# Mutations in a helical minibinder against a DUF2218 domain

A surface that mixes hydrocarbon with charge poses a chemical problem: a binder must cover the nonpolar patches without stripping charged groups of water and leaving them unpaired. The target, a DUF2218 domain-containing protein from Actinomycetota, presents such a surface, built mostly from β-strands, to a 64-residue minibinder. All structures and binding outcomes here are computed, not measured.

Target sequence: MLIAEANVETERSSRYLVQLCRHLDHKANSHPDVQARTTWRDDYGIADFGWGRCICRADPGALKVRVEALDEEKLARVKGVVTERLMGFGRRDQLTVTWASPQHGGSAPAQTATDTTTGERASHD

Starting binder: GPTQAQIDEAYALLHELMEAFQRKGGRSKILNRKIYRLVDKAMFAPSVELVAEIKAVRAEVDAL

Predicted complex (target, then binder):
């Protein structure tokens, strides 16, 4: 499974967790190609897409989101939907969503150019 | 470590556990914390014992 994680700073983490989970749930029928069997509470939720999953935790001051998918295309699709919905829901709070991959990139030595061009200027050693 | 099938089973059982807890009203802070920690374990520290741990907490929820 490929993994991406986001930490969304907000004082309304539970509210956004619930809105996100409701939107992802298959009963909402919001995204026919990204529908999940979703179960949630105010402080955590799980969405199961079959080919991947989205797990959410509402901490004080932050909504933490983890997405897992079988391939990069599916991972990018879920990240996109989550980002769009959170930014739409959170326009009043000026939410920002930044994704990170926890130590994923194969067994090669650290890549310096590719990772830095996705988030910041390349570092030259 | 656990196989991918064991991890997938753990998430399926967690899903059912959360639904069962909600049907019982979802009011126990102790059980909510146990379920939260099981979700966290599934995400970051899964083990071959995780399925059994989830089933044990499910029995506590069913007894409510």
């Amino acid at each position: 499974m490929l993994i991406a994680e986001a930490n969304v700073e907000t004082e309304r983490s539970s509210r956004y967790l619930v809105q996100l989970c409701r939107h992802l749930d298959h009963k909402a029928n919001s995204h026919p190609d990204v529908q999940a069997r979703t179960t949630w509470r105010d402080d955590y939720g799980i969405a199961d897409f079959g080919w991947g999953r989205c797990i959410c935790r509402a901490d004080p001051g932050a909504l933490k989101v983890r997405v897992e998918a079988l391939d990069e295309e599916k991972l990018a699709r879920v990240k996109g939907v989550v980002t769009e919905r959170l930014m739409g829901f959170g326009r009043r709070d000026q939410l920002t969503v930044t994704w990170a991959s926890p130590q994923h990139g194969g067994s090669a030595p650290a890549q310096t150019a590719t990772d830095t061009t996705t988030g910041e200027r390349a570092s030259h050693d | 470590g656990p196989t991918q099938a064991q991890i997938d089973e753990a998430y399926a059982l967690l899903h059912e556990l959360m639904e069962a807890f909600q049907r019982k009203g979802g009011r126990s802070k102790i059980l909510n914390r146990k379920i939260y920690r099981l979700v966290d374990k599934a995400m970051f520290a899964p083990s071959v014992e995780l399925v059994a741990e989830i089933k044990a907490v499910r029995a506590e929820v069913d007894a409510l």

Each variant is made from the running best, initially the starting binder, and compared with it. Residues belong to the binder unless identified as the target's.

## 1. His15 to Tyr, Met18 to Lys, Tyr36 to Ser

In helix 1, His15 hydrogen-bonds to target Thr39, and Met18 rests against target Thr39, Tyr44 and Ile46. In helix 2, Tyr36 contacts target Tyr44, Arg57 and Asp59. Per the model, these mutations probably lower affinity sharply. No reliable binding mode emerges. Placing a charge on a nonpolar patch and removing a ring are both plausible costs, but cannot be separated.

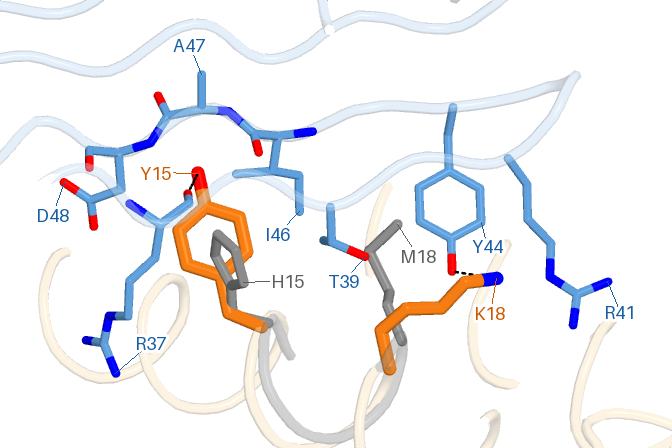
Met18 to Lys and His15 to Tyr near target Thr39, Tyr44 and Ile46, with old side chains gray, new ones orange and target residues blue. In every panel, a dashed line is a polar contact in that particular model; the text follows the consensus of the predictions, so the two can differ.

## 2. Phe21 to Leu

Phe21, in helix 1, lies against target Arg41. Once leucine is in the sequence, predicted affinity is lower. Leu21 makes no lasting target contact, and Asn32 stops leaning on target Tyr44, so the ring may help position its neighbours.

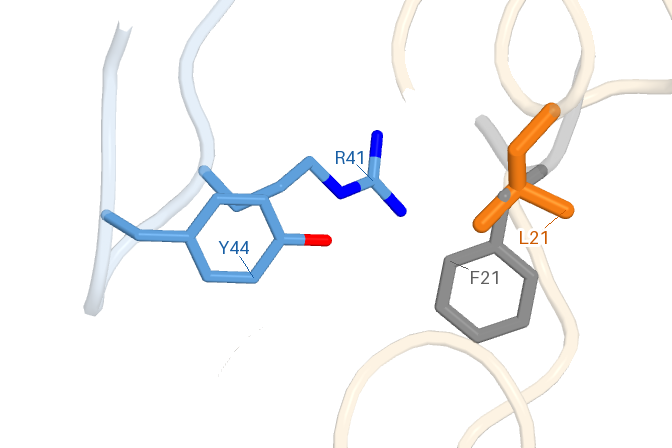
Phe21 to Leu, with target Arg41 and Tyr44.

## 3. Leu14 to Gly, Phe21 to Met, Asp40 to Tyr

Leu14, in helix 1, grazes target Ile46, Phe21 meets target Arg41, and Asp40, in helix 2, forms a salt bridge with target Arg57. Swapped into the running best, these mutations severely impair modelled binding. The complex cannot be placed with confidence. Glycine may destabilize the helix and tyrosine cannot form the ion pair, though neither effect is isolated.

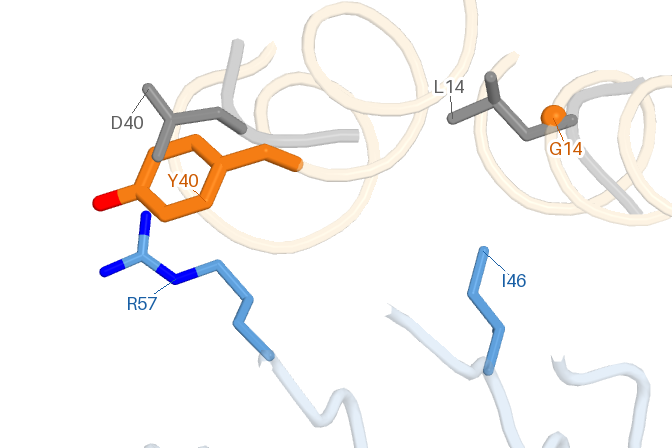
Asp40 to Tyr and Leu14 to Gly, laid onto the earlier design's pose beside target Arg57 and Ile46.

## 4. Asn32 to His

Asn32, in helix 2, hydrogen-bonds to target Arg41, Asp43 and Tyr44. With histidine present, the binder's hold is predicted to tighten, making this the running best. His32 keeps the bond to target Asp43 and lies against target Arg41 and Tyr44, while Tyr36 gains a bond to the target's Ala58 backbone. A flat, polar ring apparently suits this spot, even though Phe21 loses its contact with target Arg41.

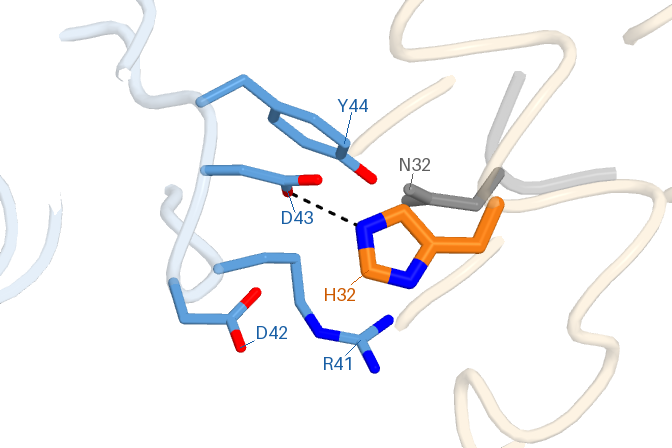
Asn32 to His, with target Arg41, Asp43 and Tyr44.

## 5. Asp40 to Glu, Phe44 to Tyr, Ala56 to Gly

Asp40 pairs with target Arg57, Phe44 in helix 2 now touches target Lys64, and Ala56 in helix 3 has no regular target partner. Per the model, the combination probably boosts affinity, and all three mutations are carried forward. Glu40 and Tyr44 keep the same partners, and Gly56 gains none. The contacts neither explain the improvement nor single out a mutation.

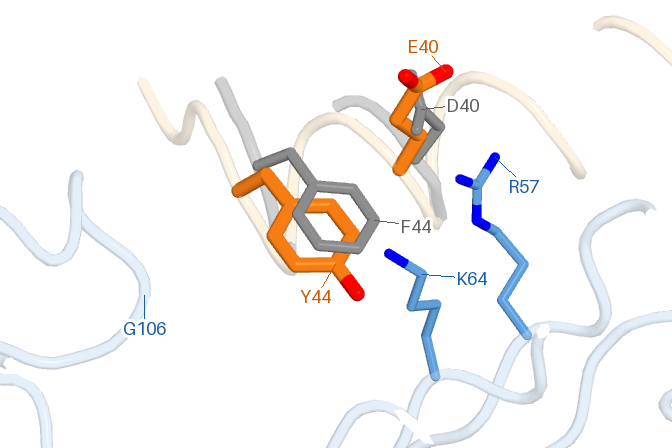
Phe44 to Tyr and Asp40 to Glu, with target Lys64 and Arg57.

## 6. Glu19 to Phe

Glu19, in helix 1, forms a salt bridge with target Arg37 and touches target Thr39. Once phenylalanine is in place, expected affinity is much lower. The ring covers target Arg37, Thr38 and Thr39, and His15 loses its bond to that last residue. Nonpolar bulk probably shields these polar groups from water without satisfying them.

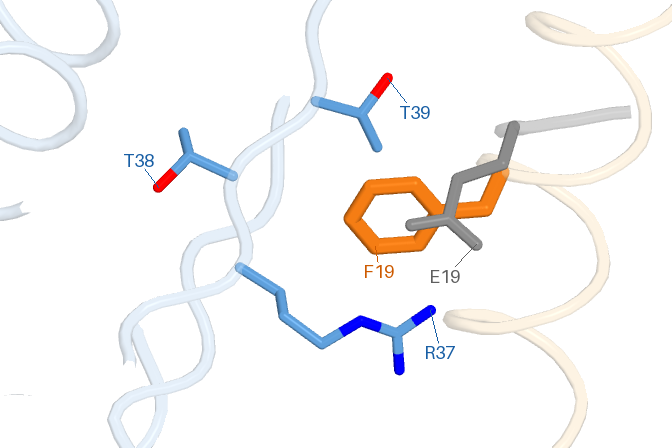
Glu19 to Phe, with target Arg37, Thr38 and Thr39.

## 7. Ile7 to Trp, Phe21 to Trp, Ile35 to Leu

Ile7, in helix 1, brushes target Arg66, and Phe21 skims target Arg41 and Tyr44. Ile35, in helix 2, sits against that same tyrosine. Introduced into the running best, the set impairs predicted binding. Trp7 hydrogen-bonds to target Glu68, while Trp21 and Leu35 retain their predecessors' partners, leaving the cause unclear.

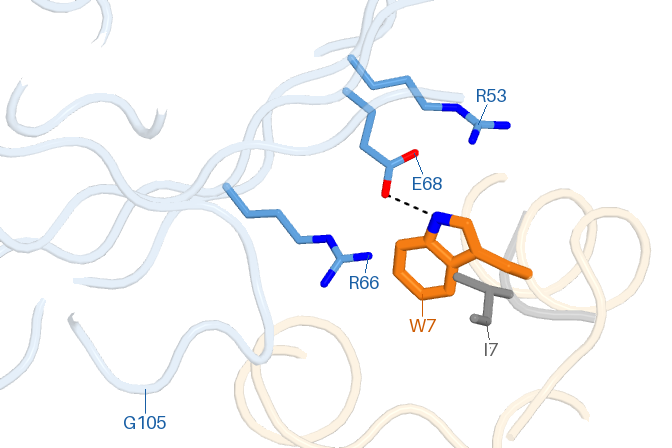
Ile7 to Trp, with target Arg53, Arg66 and Glu68.

## 8. Pro46 to Glu

Pro46 lies in the loop after helix 2, without persistent target contact. With glutamate there, the modelled hold loosens. Glu46 also finds no partner, and binder Tyr44 leaves target Lys64. Proline's rigidity may help set the end of the helix.

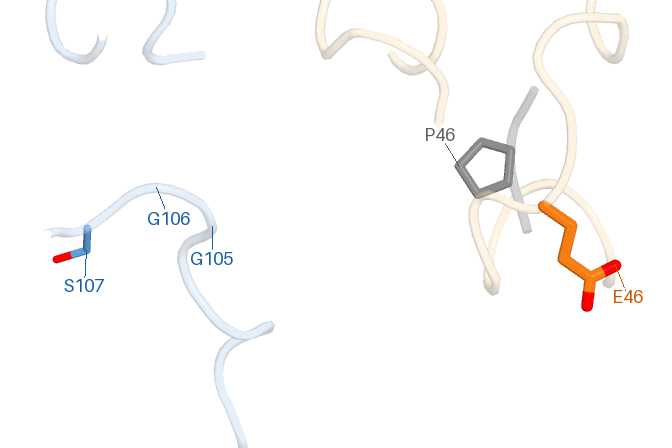
Pro46 to Glu, with target Gly105, Gly106 and Ser107.

## 9. Ile35 to Met

Ile35 rests on the ring of target Tyr44. Per the model, methionine probably lowers affinity. Met35 keeps that contact, but amid several shifts Tyr36 loses its bond to the target's Ala58 backbone. Isoleucine's compact, β-branched shape may seat helix 2 better.

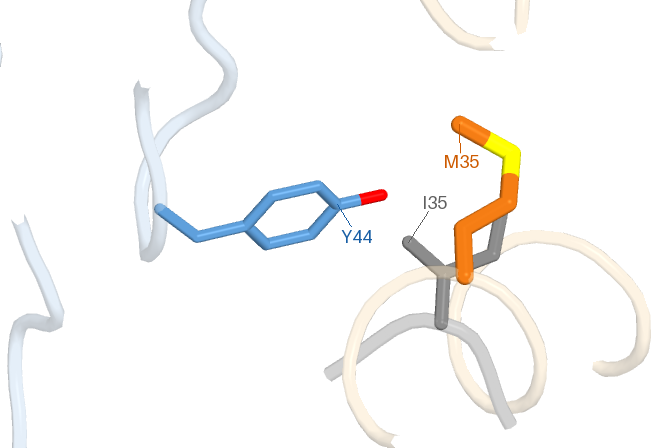
Ile35 to Met, with target Tyr44.

## 10. Glu19 to Leu

Glu19 contacts target Arg37 and Thr39, pairing with the arginine's charge. Once leucine replaces it, computed affinity is far lower. Leu19 touches both residues, and Glu16 takes over the salt bridge. As with phenylalanine, a hydrophobic group seems ill suited to this polar site.

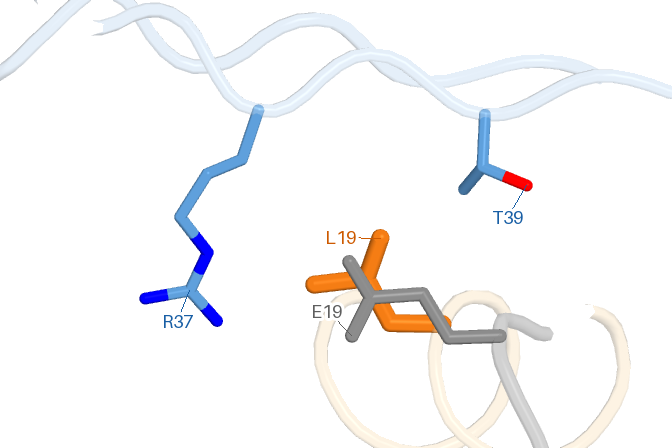
Glu19 to Leu, with target Arg37 and Thr39.

## 11. Glu19 to Ser

The same glutamate, beside target Arg37 and Thr39, becomes serine. Swapped into the running best, this mutation leaves predicted binding about the same and is not retained. Ser19 hydrogen-bonds to target Thr39, and Glu16 again pairs with target Arg37. Since that pairing also occurs with leucine, the difference probably lies in serine's small, polar side chain.

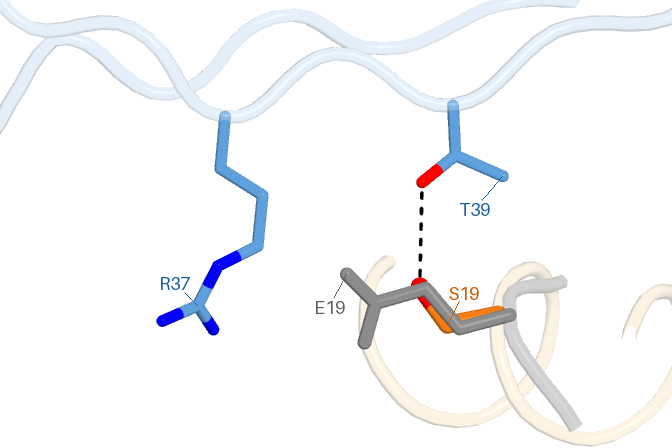
Glu19 to Ser, with target Arg37 and Thr39.

## 12. Asp8 to Glu, Glu19 to Phe, Gln22 to Leu

Along helix 1, Asp8 sits near the like-charged target Glu68, Glu19 pairs with target Arg37, and Gln22 touches target Thr39. With these mutations present, the hold is expected to loosen greatly. The model settles on no dependable arrangement. Phe19, costly by itself, may be sufficient explanation.

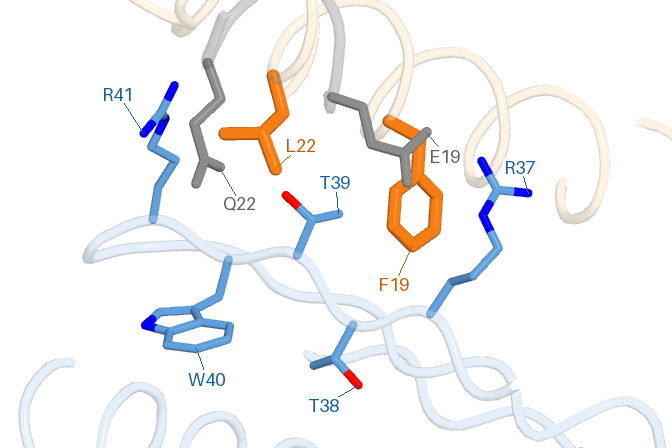
Glu19 to Phe and Gln22 to Leu, with target Arg37, Thr39 and Arg41.

## 13. Leu14 to Val, His15 to Trp, Tyr36 to Lys

Leu14 and His15 both touch target Ile46, and His15 bonds to target Thr39. Tyr36 lies against target Asp43 and Arg57, hydrogen-bonding to target Ala58 and Asp59. Per the model, these mutations probably cut affinity steeply. The binder's placement becomes uncertain. As in variant 1, His15 and Tyr36 change together, so their individual importance remains unresolved.

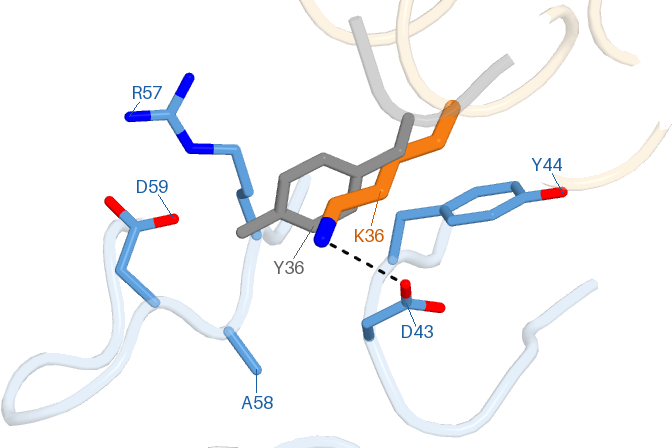
Tyr36 to Lys, with target Asp43, Arg57, Ala58 and Asp59.

## 14. Ala45 to Ile

Ala45, in the loop after helix 2, does not consistently reach the target. Once isoleucine is in the sequence, predicted affinity is lower. Ile45 makes no stable contact either, while distant contacts rearrange and His32 leaves target Arg41. The effect is presumably indirect, perhaps through loop shape.

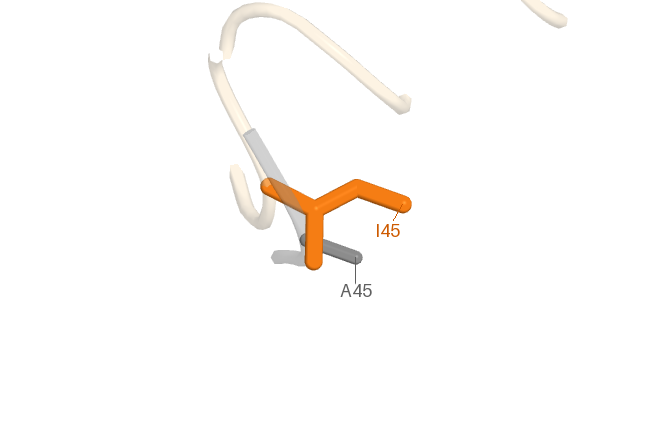
Ala45 to Ile, with no target residue close enough to be drawn.

## 15. Gly26 to Tyr

Gly26, in the loop after helix 1, hydrogen-bonds through its backbone to target Arg41. Placed in the running best, tyrosine strongly impairs modelled binding. Tyr26 touches target Arg41 and bonds to the target's Trp40 backbone, but the original bond disappears. The turn may need a conformation that glycine adopts most easily.

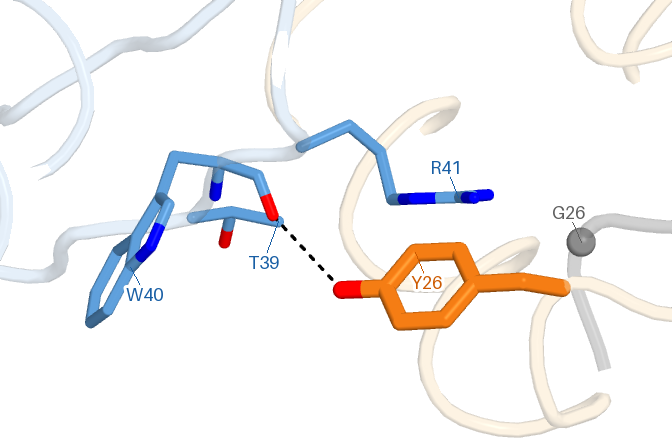
Gly26 to Tyr, with target Thr39, Trp40 and Arg41.

## 16. Met18 to Arg

Met18 covers target Tyr44 and Ile46. With arginine present, the predicted hold loosens drastically. Arg18 hydrogen-bonds to target Thr39 and the target's Trp40 backbone, but abandons target Ile46 and approaches the positive target Arg41. Repulsion and lost hydrophobic contact likely outweigh the new bonds, consistent with the lysine-containing variant 1.

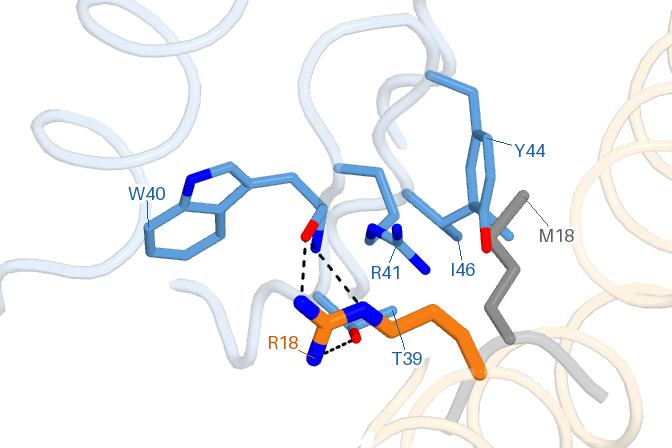
Met18 to Arg, with target Thr39, Trp40, Arg41, Tyr44 and Ile46.

## 17. Ala42 to Leu

Ala42, in helix 2, has no lasting contact with the target. Per the model, leucine probably boosts affinity, and the variant becomes the running best. Leu42 reaches target Ile55, as Val39 now does. Asp8 pairs with target Arg53, and Tyr11 bonds to target Glu68. The larger side chain plausibly fills a gap over a nonpolar patch.

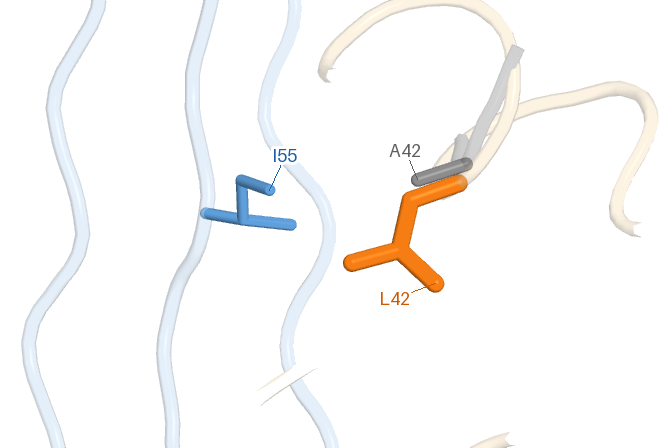
Ala42 to Leu, with target Ile55.

## 18. Glu19 to Leu, Glu40 to Tyr, Tyr44 to His

Glu19 and Glu40 form salt bridges with target Arg37 and Arg57, respectively, and binder Tyr44 touches target Lys64. Once these mutations are in the sequence, expected affinity is lower. Leu19 stays against target Thr39 and Tyr40 against target Arg57, but both ion pairs are gone, and His44 only skims the surface. Leu19 is a likely contributor, although the decline is milder than in variant 10.

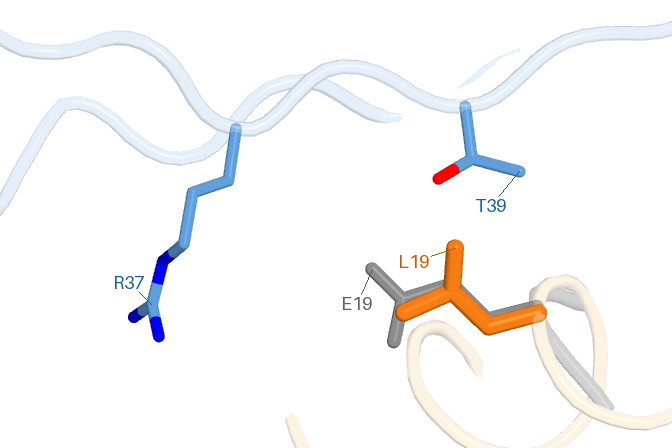
Glu19 to Leu, with target Arg37 and Thr39.

## What the target favors

The best design overall is variant 17, predicted to bind far better than the starting binder and with a confidently modelled interface. It carries Asn32 to His, Asp40 to Glu, Ala42 to Leu, Phe44 to Tyr and Ala56 to Gly.

Final binder: GPTQAQIDEAYALLHELMEAFQRKGGRSKILHRKIYRLVEKLMYAPSVELVAEIKGVRAEVDAL

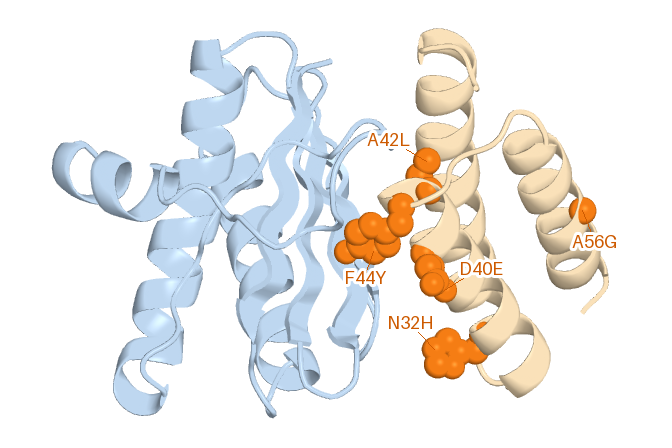
The final complex, with the target pale blue, the binder pale orange and side chains that differ from the start as orange spheres.

The predictions favor nonpolar cover for target Tyr44, Ile46 and Ile55, particularly from Met18, Ile35 and Leu42. Tyr11, Val39 and Met43 extend that cover, though they are never varied. Around it they favor polar partners: histidine at 32 for target Asp43, and glutamate or serine at 19 beside target Arg37 and Thr39. His15, Tyr36 and an acid at 40 bond to target Thr39, Asp59 and Arg57, respectively, and appear worth keeping, although they change only in combinations.

The predictions also favor retaining Phe21 and the loop residues Gly26, Ala45 and Pro46. They disfavor positive charge at 18, large hydrophobic side chains at 19 and bulk at 26, even where those substitutions make new contacts.